The target is a DNA-binding helix-turn-helix protein from Bacillota.

Target sequence (residues named without a prefix): MTISQAIGERILSLCKTRNITVNHLADMSGVWQSTLSEIVRGVSRNPRIKTLYQIATGFGMTLSEFLDFPEMNEVEFDDFN

Starting antibody Fv (heavy chain H:, light chain L:, each numbered sequentially): VH: EVQLVQSGAEVKKPGESLKISCKGSGYTVLLDWIGWVRQMPGKGLEWMGIIFLLFGHLRYSPSFQGQVTISADKSITTAYLQWSSLKASDTAMYYCARSSIENGEFQLHWGQGTLVTVSS VL: DIVMTQTPLSSPVTLGQPASISCRSSQSLVDFEGVQLLYWLQQRPGQPPRLLIYEGSNRFSGVPDRFSGSGAGTDFTLKISRVEAEDVGVYYCMQSVDGKWTFGGGTKVEIK

Predicted structure:
Amino acid sequence: MTISQAIGERILSLCKTRNITVNHLADMSGVWQSTLSEIVRGVSRNPRIKTLYQIATGFGMTLSEFLDFPEMNEVEFDDFN
Amino acid sequence: EVQLVQSGAEVKKPGESLKISCKGSGYTVLLDWIGWVRQMPGKGLEWMGIIFLLFGHLRYSPSFQGQVTISADKSITTAYLQWSSLKASDTAMYYCARSSIENGEFQLHWGQGTLVTVSS
Amino acid sequence: DIVMTQTPLSSPVTLGQPASISCRSSQSLVDFEGVQLLYWLQQRPGQPPRLLIYEGSNRFSGVPDRFSGSGAGTDFTLKISRVEAEDVGVYYCMQSVDGKWTFGGGTKVEIK
Repeated sequence: MTISQAIGERILSLCKTRNITVNHLADMSGVWQSTLSEIVRGVSRNPRIKTLYQIATGFGMTLSEFLDFPEMNEVEFDDFN
Repeated sequence: EVQLVQSGAEVKKPGESLKISCKGSGYTVLLDWIGWVRQMPGKGLEWMGIIFLLFGHLRYSPSFQGQVTISADKSITTAYLQWSSLKASDTAMYYCARSSIENGEFQLHWGQGTLVTVSS
Repeated sequence: DIVMTQTPLSSPVTLGQPASISCRSSQSLVDFEGVQLLYWLQQRPGQPPRLLIYEGSNRFSGVPDRFSGSGAGTDFTLKISRVEAEDVGVYYCMQSVDGKWTFGGGTKVEIK
């Protein structure tokens, strides 16, 4: 699992727990729907840290709380292209 | 109860500047979008642009890019729409609308409107 | 840009009879999760718009059940099962893909 895939899975997991859609998250975070879609579908290989901060804020979390999940520590080599 | 209260009606002459406001109340979270919508007399609704109140991210409709300025003051939950030089064709009703999510339900709340009349 | 085409422009209806309003978009309004980013608004004479239906078919809290939304992708319908005097006004469809709001041209519902 790449870092980008782990972030996408984290977003989906949190949306499921909160019973919201990713489109609702766009409304709650100020992140454009297209940007979130690309992150969640794994198309965005290297999401910007500022974007992750906005997403965390939409969930009512700090950036550190958002990134605090086990899969983040177990990611494999990313494609740097 | 969520409310959007817009500034009062304006009567202006061509070439004058104007800034109208949309103040939100009845909610405590700044995680919302404020859209501005024009309705010309007897016409439909036209989207002008949108701003995310907390972070100030904004997008203009192509038809209004460069014609108006959208801004916000998050400390008082207020969005603004302004013209540097009004034209007679700016005569219209202007609405603000708040898009948000509450308890998993999509919300879209509208201000009462601000009538702007621009005439010689 | 997404173009929204609304029909009919005017819908004179006998009190107590149904009304049906169509909205067609130039592009699919379904997001990757299957959510229809299509909304229906009502504007009564002299009033601001109000939300009736969100995400294609969900009735907003407090909206009477005589209002229903259906459709998917590019074709959407608002139905009023039994038109009442208070339903007079202009109805708009709206899409919200990627924070860009586009409105249909409106449908005037009136009692004949």

All structures and binding effects described here are computed predictions, not measurements.

## Variant 1

H:Leu58 in CDR-H2 only grazes the target's Trp32. What does H:Leu58Val do?

Result: It scores level with the starting design, which remains the running best. The shorter valine is just as peripheral, probably leaving little to gain or lose.

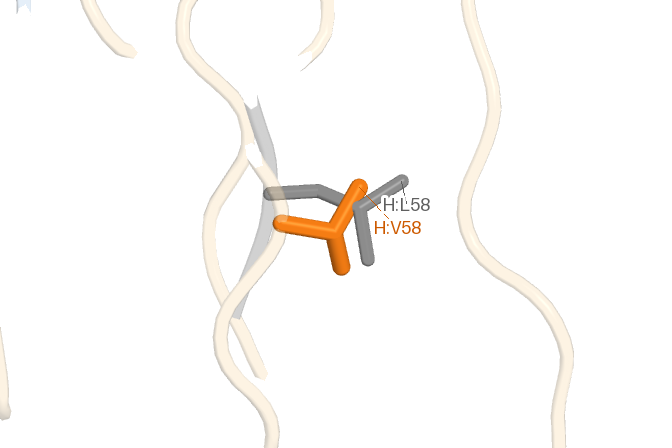
H:Leu58Val, with the old side chain gray and the new one orange; target residues, otherwise blue, are too distant to appear. Dashes in these pictures mark polar contacts in a single prediction; a bond that most other predictions lack is treated as absent in the text.

## Variant 2

H:Phe52 in CDR-H2 lies against Met28, Ser29 and Gly30, where a target helix ends. How does H:Phe52Lys fare?

Result: It is strongly disfavored by the calculation. Lysine cannot be placed reliably, and its flexible, charged side chain probably replaces the flat ring poorly.

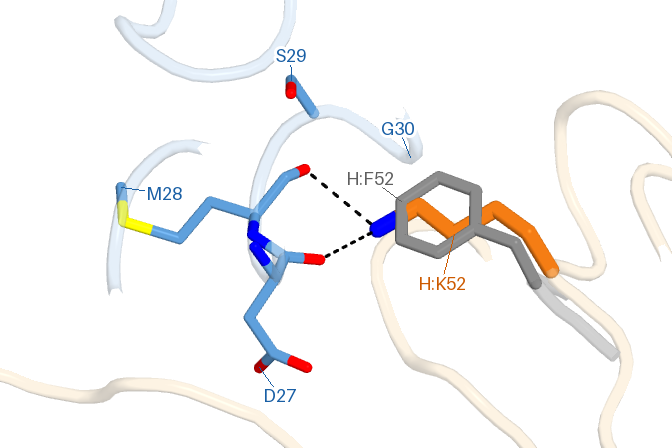
H:Phe52Lys with target Asp27, Met28, Ser29 and Gly30.

## Variant 3

L:Leu37 in CDR-L1 rests on Asn23. What if L:Leu37Asp puts a charge there?

Result: Predicted affinity hardly moves, and leucine stays. Aspartate makes no stable contact and some packing elsewhere is lost. In possible compensation, L:Asp31 hydrogen-bonds to Asn23 and L:Asp98 meets Trp32.

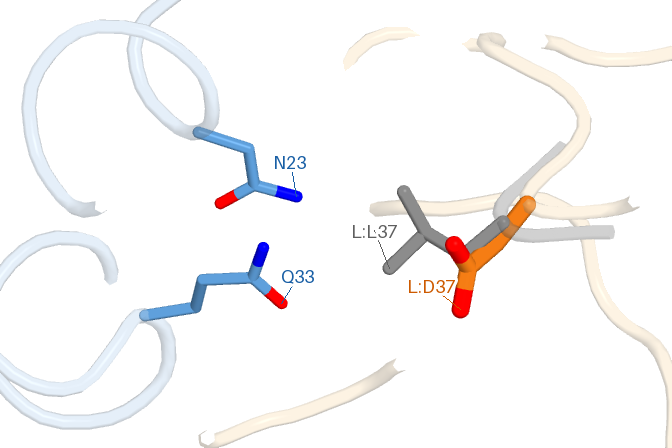
L:Leu37Asp with target Asn23 and Gln33.

## Variant 4

H:Arg59 in CDR-H2 lies against Trp32. What follows from H:Arg59Asn?

Result: The variant ties with the running best and is set aside. Asparagine also reaches Trp32, suggesting that this contact needs neither arginine's length nor its charge.

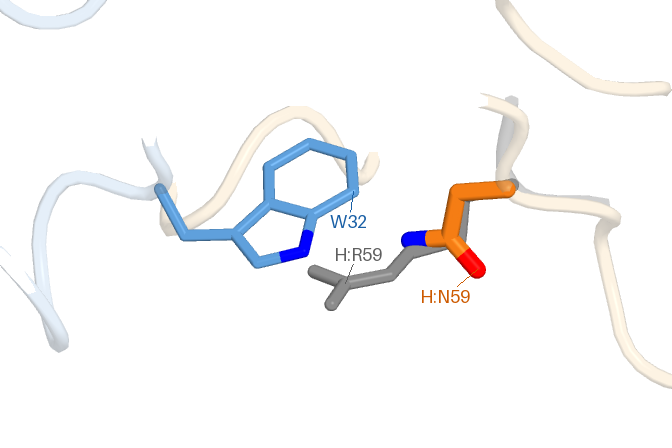
H:Arg59Asn with target Trp32.

## Variant 5

L:Val35 in CDR-L1 contacts Thr21 in a target loop. How does L:Val35His compare?

Result: It scores about the same, so valine stays. Histidine keeps the Thr21 contact, and H:Leu31 loses its packing with Met28 at little apparent cost.

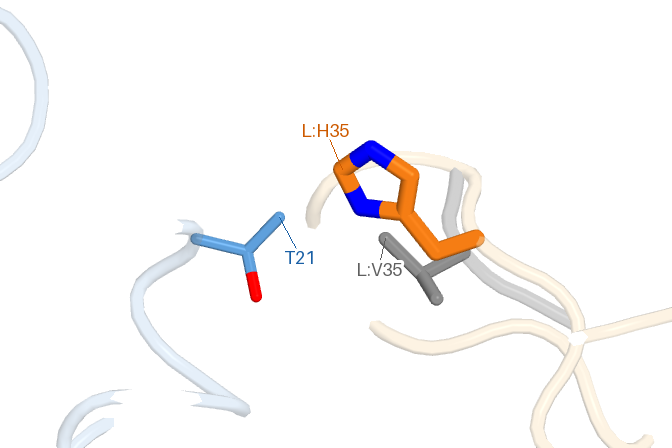
L:Val35His with target Thr21.

## Variant 6

What happens when L:Leu37His replaces the leucine resting on Asn23 with a polar ring?

Result: The variant underperforms in silico. Histidine still contacts Asn23, and H:His57 gains a hydrogen bond to the Gly30 backbone, but L:Asp98 loses its backbone-mediated bonds with Gln33 and Ser34. Since aspartate is tolerated here, the ring's bulk may be disturbing CDR-L3.

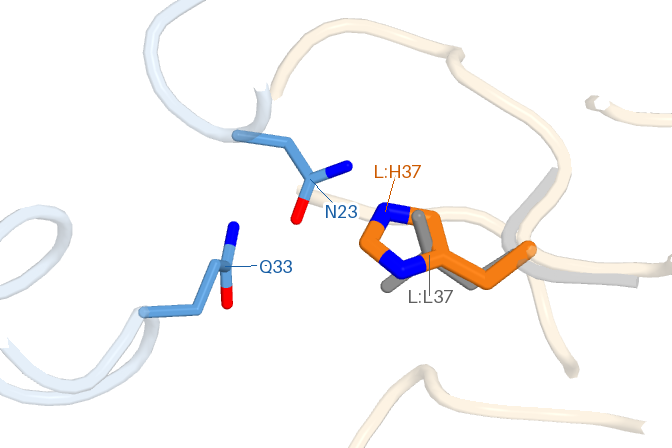
L:Leu37His with target Asn23 and Gln33.

## Variant 7

H:Asp32 in CDR-H1 brushes the target's Asp27. What is the effect of H:Asp32Tyr?

Result: It is expected to enhance affinity and becomes the running best. Tyrosine also scarcely reaches Asp27, while H:His57 gains a hydrogen bond to the Gly30 backbone and H:Leu31 leaves Met28. Direct contact explains little, but removing a negative charge near Asp27 may relieve repulsion.

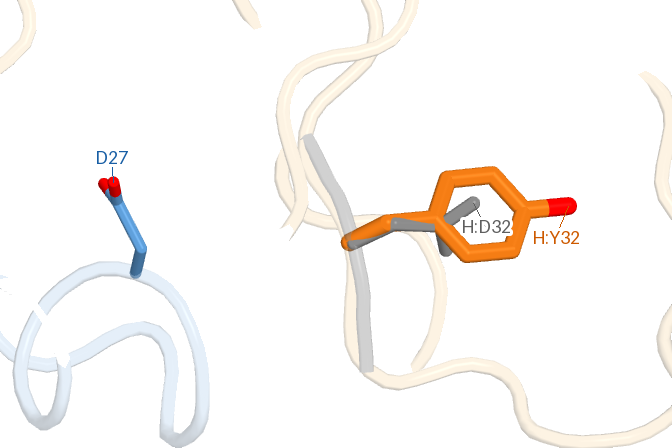
H:Asp32Tyr with target Asp27.

## Variant 8

H:Phe52 covers Met28, Ser29 and Gly30. How does H:Phe52Leu, which keeps the position hydrophobic, perform?

Result: It scores far below the running best. No dependable placement emerges for leucine, suggesting that hydrophobicity cannot substitute for the ring's size and shape.

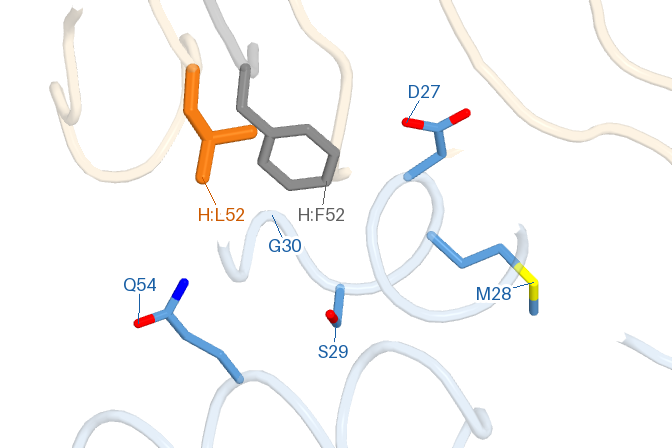
H:Phe52Leu with target Asp27 through Gly30, and Gln54.

## Variant 9

H:Leu58 makes only glancing contact with Trp32. What does a positive charge do in H:Leu58Lys?

Result: The calculation is indifferent, and leucine stays. H:Ile50 gains contact with Trp32, but lysine remains marginal, which probably explains this position's tolerance.

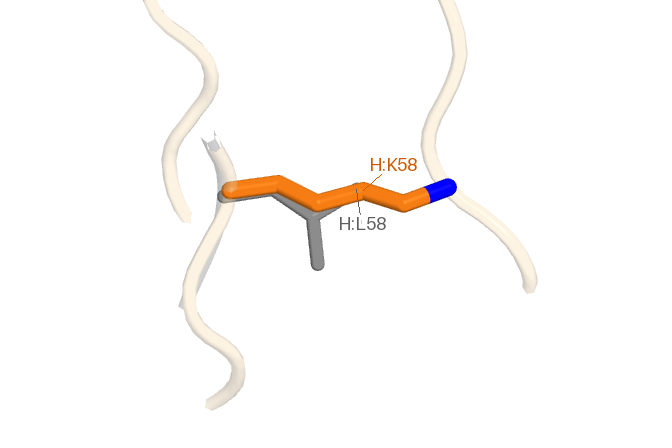
H:Leu58Lys, with no target residue near enough to draw.

## Variant 10

L:Glu33 in CDR-L1 contacts Thr21 and Val22 and hydrogen-bonds to the Val22 backbone. How does L:Glu33Tyr fare?

Result: It is expected to reduce affinity. Tyrosine lies against Leu12, Val22 and Val40 without that bond, and neighboring L:Phe32 loses Val22 and Ser37. The new packing seemingly cannot replace a carboxylate anchored to the backbone.

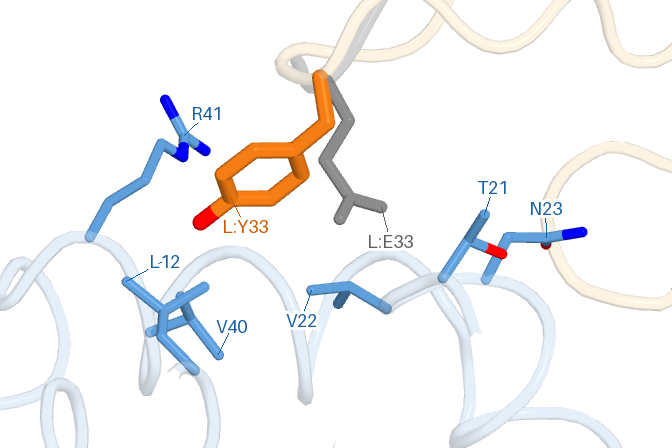
L:Glu33Tyr with target Leu12, Thr21, Val22, Asn23, Val40 and Arg41.

## Variant 11

H:His57 in CDR-H2 hydrogen-bonds to Gln54 and the Gly30 backbone. What does H:His57Asn change?

Result: It scores above the running best and is carried forward. Asparagine preserves those bonds, and H:Ile50 now meets Trp32. The smaller amide may satisfy the same partners with an easier fit.

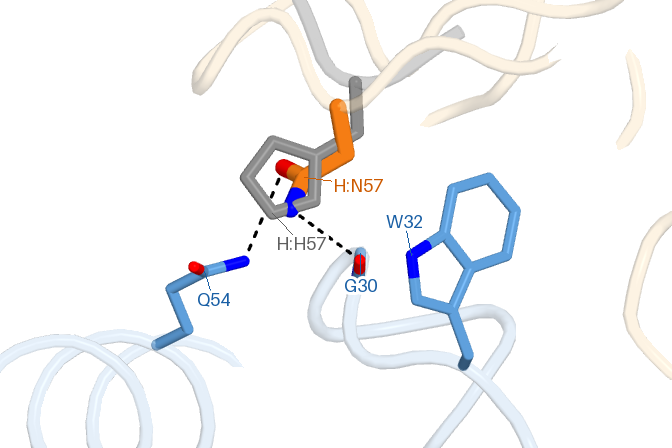
H:His57Asn with target Gly30, Trp32 and Gln54.

## Variant 12

L:Asp31 in CDR-L1 skims Asn23. What comes of trimming it with L:Asp31Ala?

Result: Predicted affinity is essentially unchanged, and aspartate stays. Alanine is equally peripheral. New hydrogen bonds link H:Trp33 to the Asp27 backbone and the L:Phe32 backbone to Asn23, perhaps offsetting packing lost at Asp27, Ser37 and Thr21.

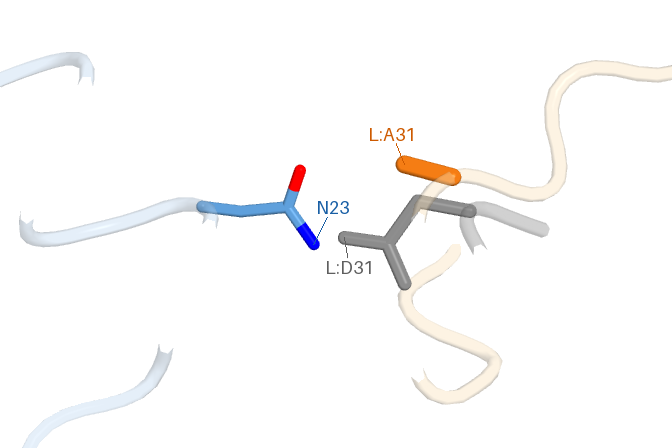
L:Asp31Ala with target Asn23.

## Variant 13

What if H:Phe52Gln swaps the ring over Met28, Ser29 and Gly30 for a neutral amide?

Result: Modelled affinity falls sharply. Glutamine retains only Gly30. Gains elsewhere, including H:Leu31 against Thr57 and H:Asn57 against Trp32, apparently cannot make up for the ring's broad coverage.

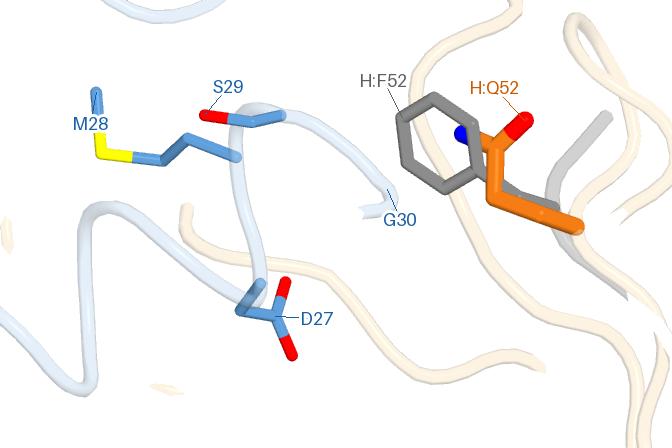
H:Phe52Gln with target Asp27 through Gly30.

## Variant 14

L:Val97 in CDR-L3 hardly reaches Gln33. How does the longer side chain of L:Val97Leu compare?

Result: It scores on a par with the running best and is not kept. H:Ser99 gains a hydrogen bond to Asp27 and L:Leu37 contacts Asn23, but the new leucine probably remains too peripheral to matter.

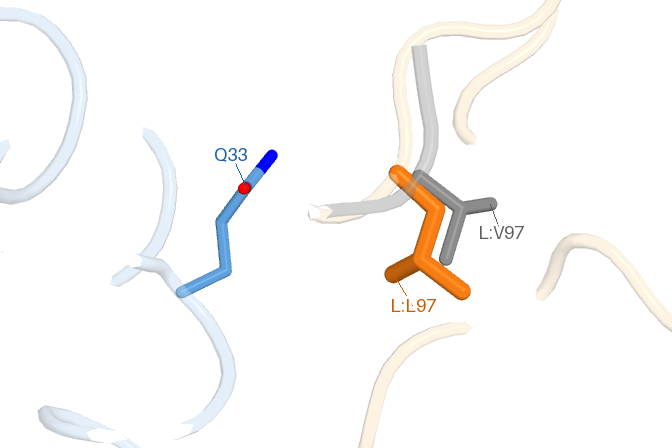
L:Val97Leu with target Gln33.

## Variant 15

H:Ile101 in CDR-H3 sits against His24, Asp27 and Met28 on a target helix. What does shifting its branch through H:Ile101Leu do?

Result: The mutation is neutral in silico, so isoleucine stays. Leucine keeps His24 and Met28 but loses Asp27, while H:Trp33 bonds to the Ala26 backbone. Either aliphatic shape appears adequate.

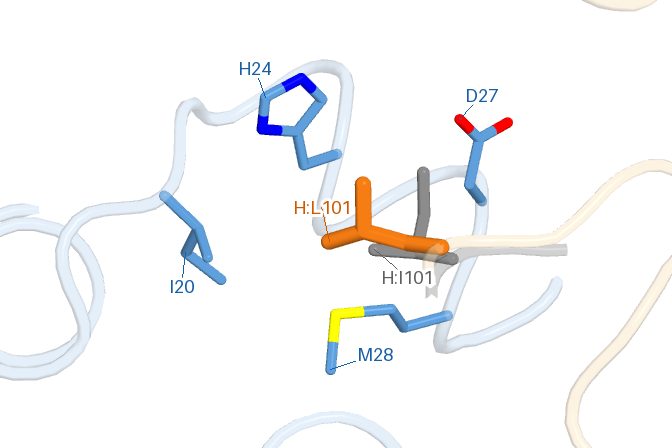
H:Ile101Leu with target Ile20, His24, Asp27 and Met28.

## Variant 16

H:Phe52 still spans Met28, Ser29 and Gly30. How does H:Phe52Leu fare with H:Asn57 now in the same loop?

Result: It again underperforms by a wide margin in silico. Leucine's placement remains uncertain, and the apparent need for a ring persists.

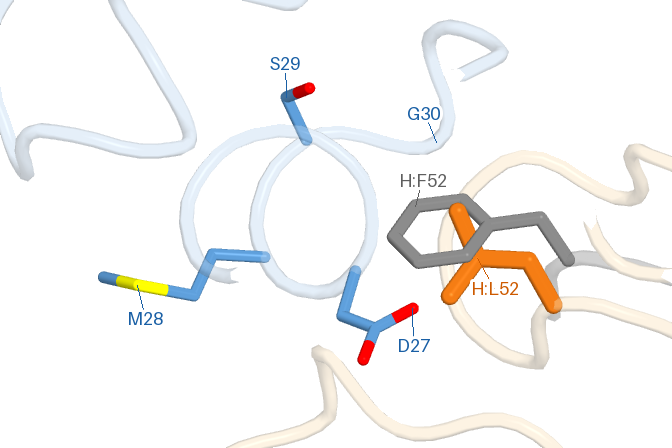
H:Phe52Leu with target Asp27 through Gly30.

## Variant 17

L:Gly99 in CDR-L3 lightly brushes Trp32 and Gln33. What happens with L:Gly99Gln?

Result: It is favored by the calculation and becomes the running best. Glutamine packs against both residues and hydrogen-bonds to the Gln33 backbone, probably filling space that glycine leaves empty. H:Asn57 also meets Trp32 as H:Ile50 loses it, and H:Trp33 bonds to the Ala26 backbone.

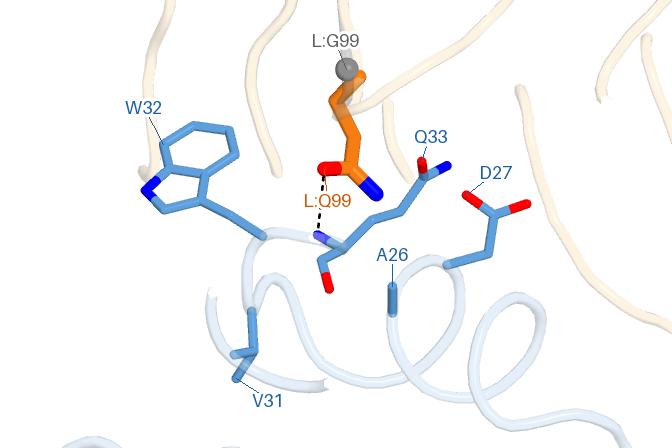
L:Gly99Gln with target Ala26, Asp27, Val31, Trp32 and Gln33.

## Which design ranks highest?

The overall best carries H:Asp32Tyr/H:His57Asn/L:Gly99Gln. It scores far above the start, with a confidently predicted interface.

Final sequence: VH: EVQLVQSGAEVKKPGESLKISCKGSGYTVLLYWIGWVRQMPGKGLEWMGIIFLLFGNLRYSPSFQGQVTISADKSITTAYLQWSSLKASDTAMYYCARSSIENGEFQLHWGQGTLVTVSS VL: DIVMTQTPLSSPVTLGQPASISCRSSQSLVDFEGVQLLYWLQQRPGQPPRLLIYEGSNRFSGVPDRFSGSGAGTDFTLKISRVEAEDVGVYYCMQSVDQKWTFGGGTKVEIK

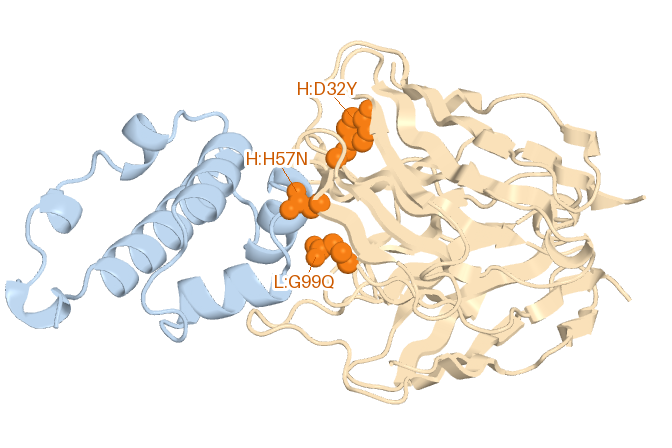
The final complex, with the target pale blue, the binder pale orange and the mutated side chains as orange spheres.

## What does this target want from a binder?

The predictions favor aromatic packing from Asp27 to Trp32, supplied by H:Phe52 and H:Trp33. They also prefer a small amide at H:57 bridging Gly30 and Gln54, glutamine at L:99 against Trp32 and Gln33, tyrosine over aspartate at H:32, and glutamate at L:33 bonding to the target backbone.

Further modelled support comes from H:Phe55 on Tyr53, Gln54 and Thr57, L:Phe32 on Val22, Ser37, Val40 and Arg41, and hydrogen bonds from L:Glu55 to His24 and L:Asp98 to Gln33 and Ser34. Like H:Trp33, these are untested by mutation.

The calculation tolerates the substitutions tried at H:58, H:59, H:101, L:31, L:35 and L:97. It disfavors histidine at L:37, tyrosine at L:33 and, above all, replacing the ring of H:Phe52 with lysine, leucine or glutamine.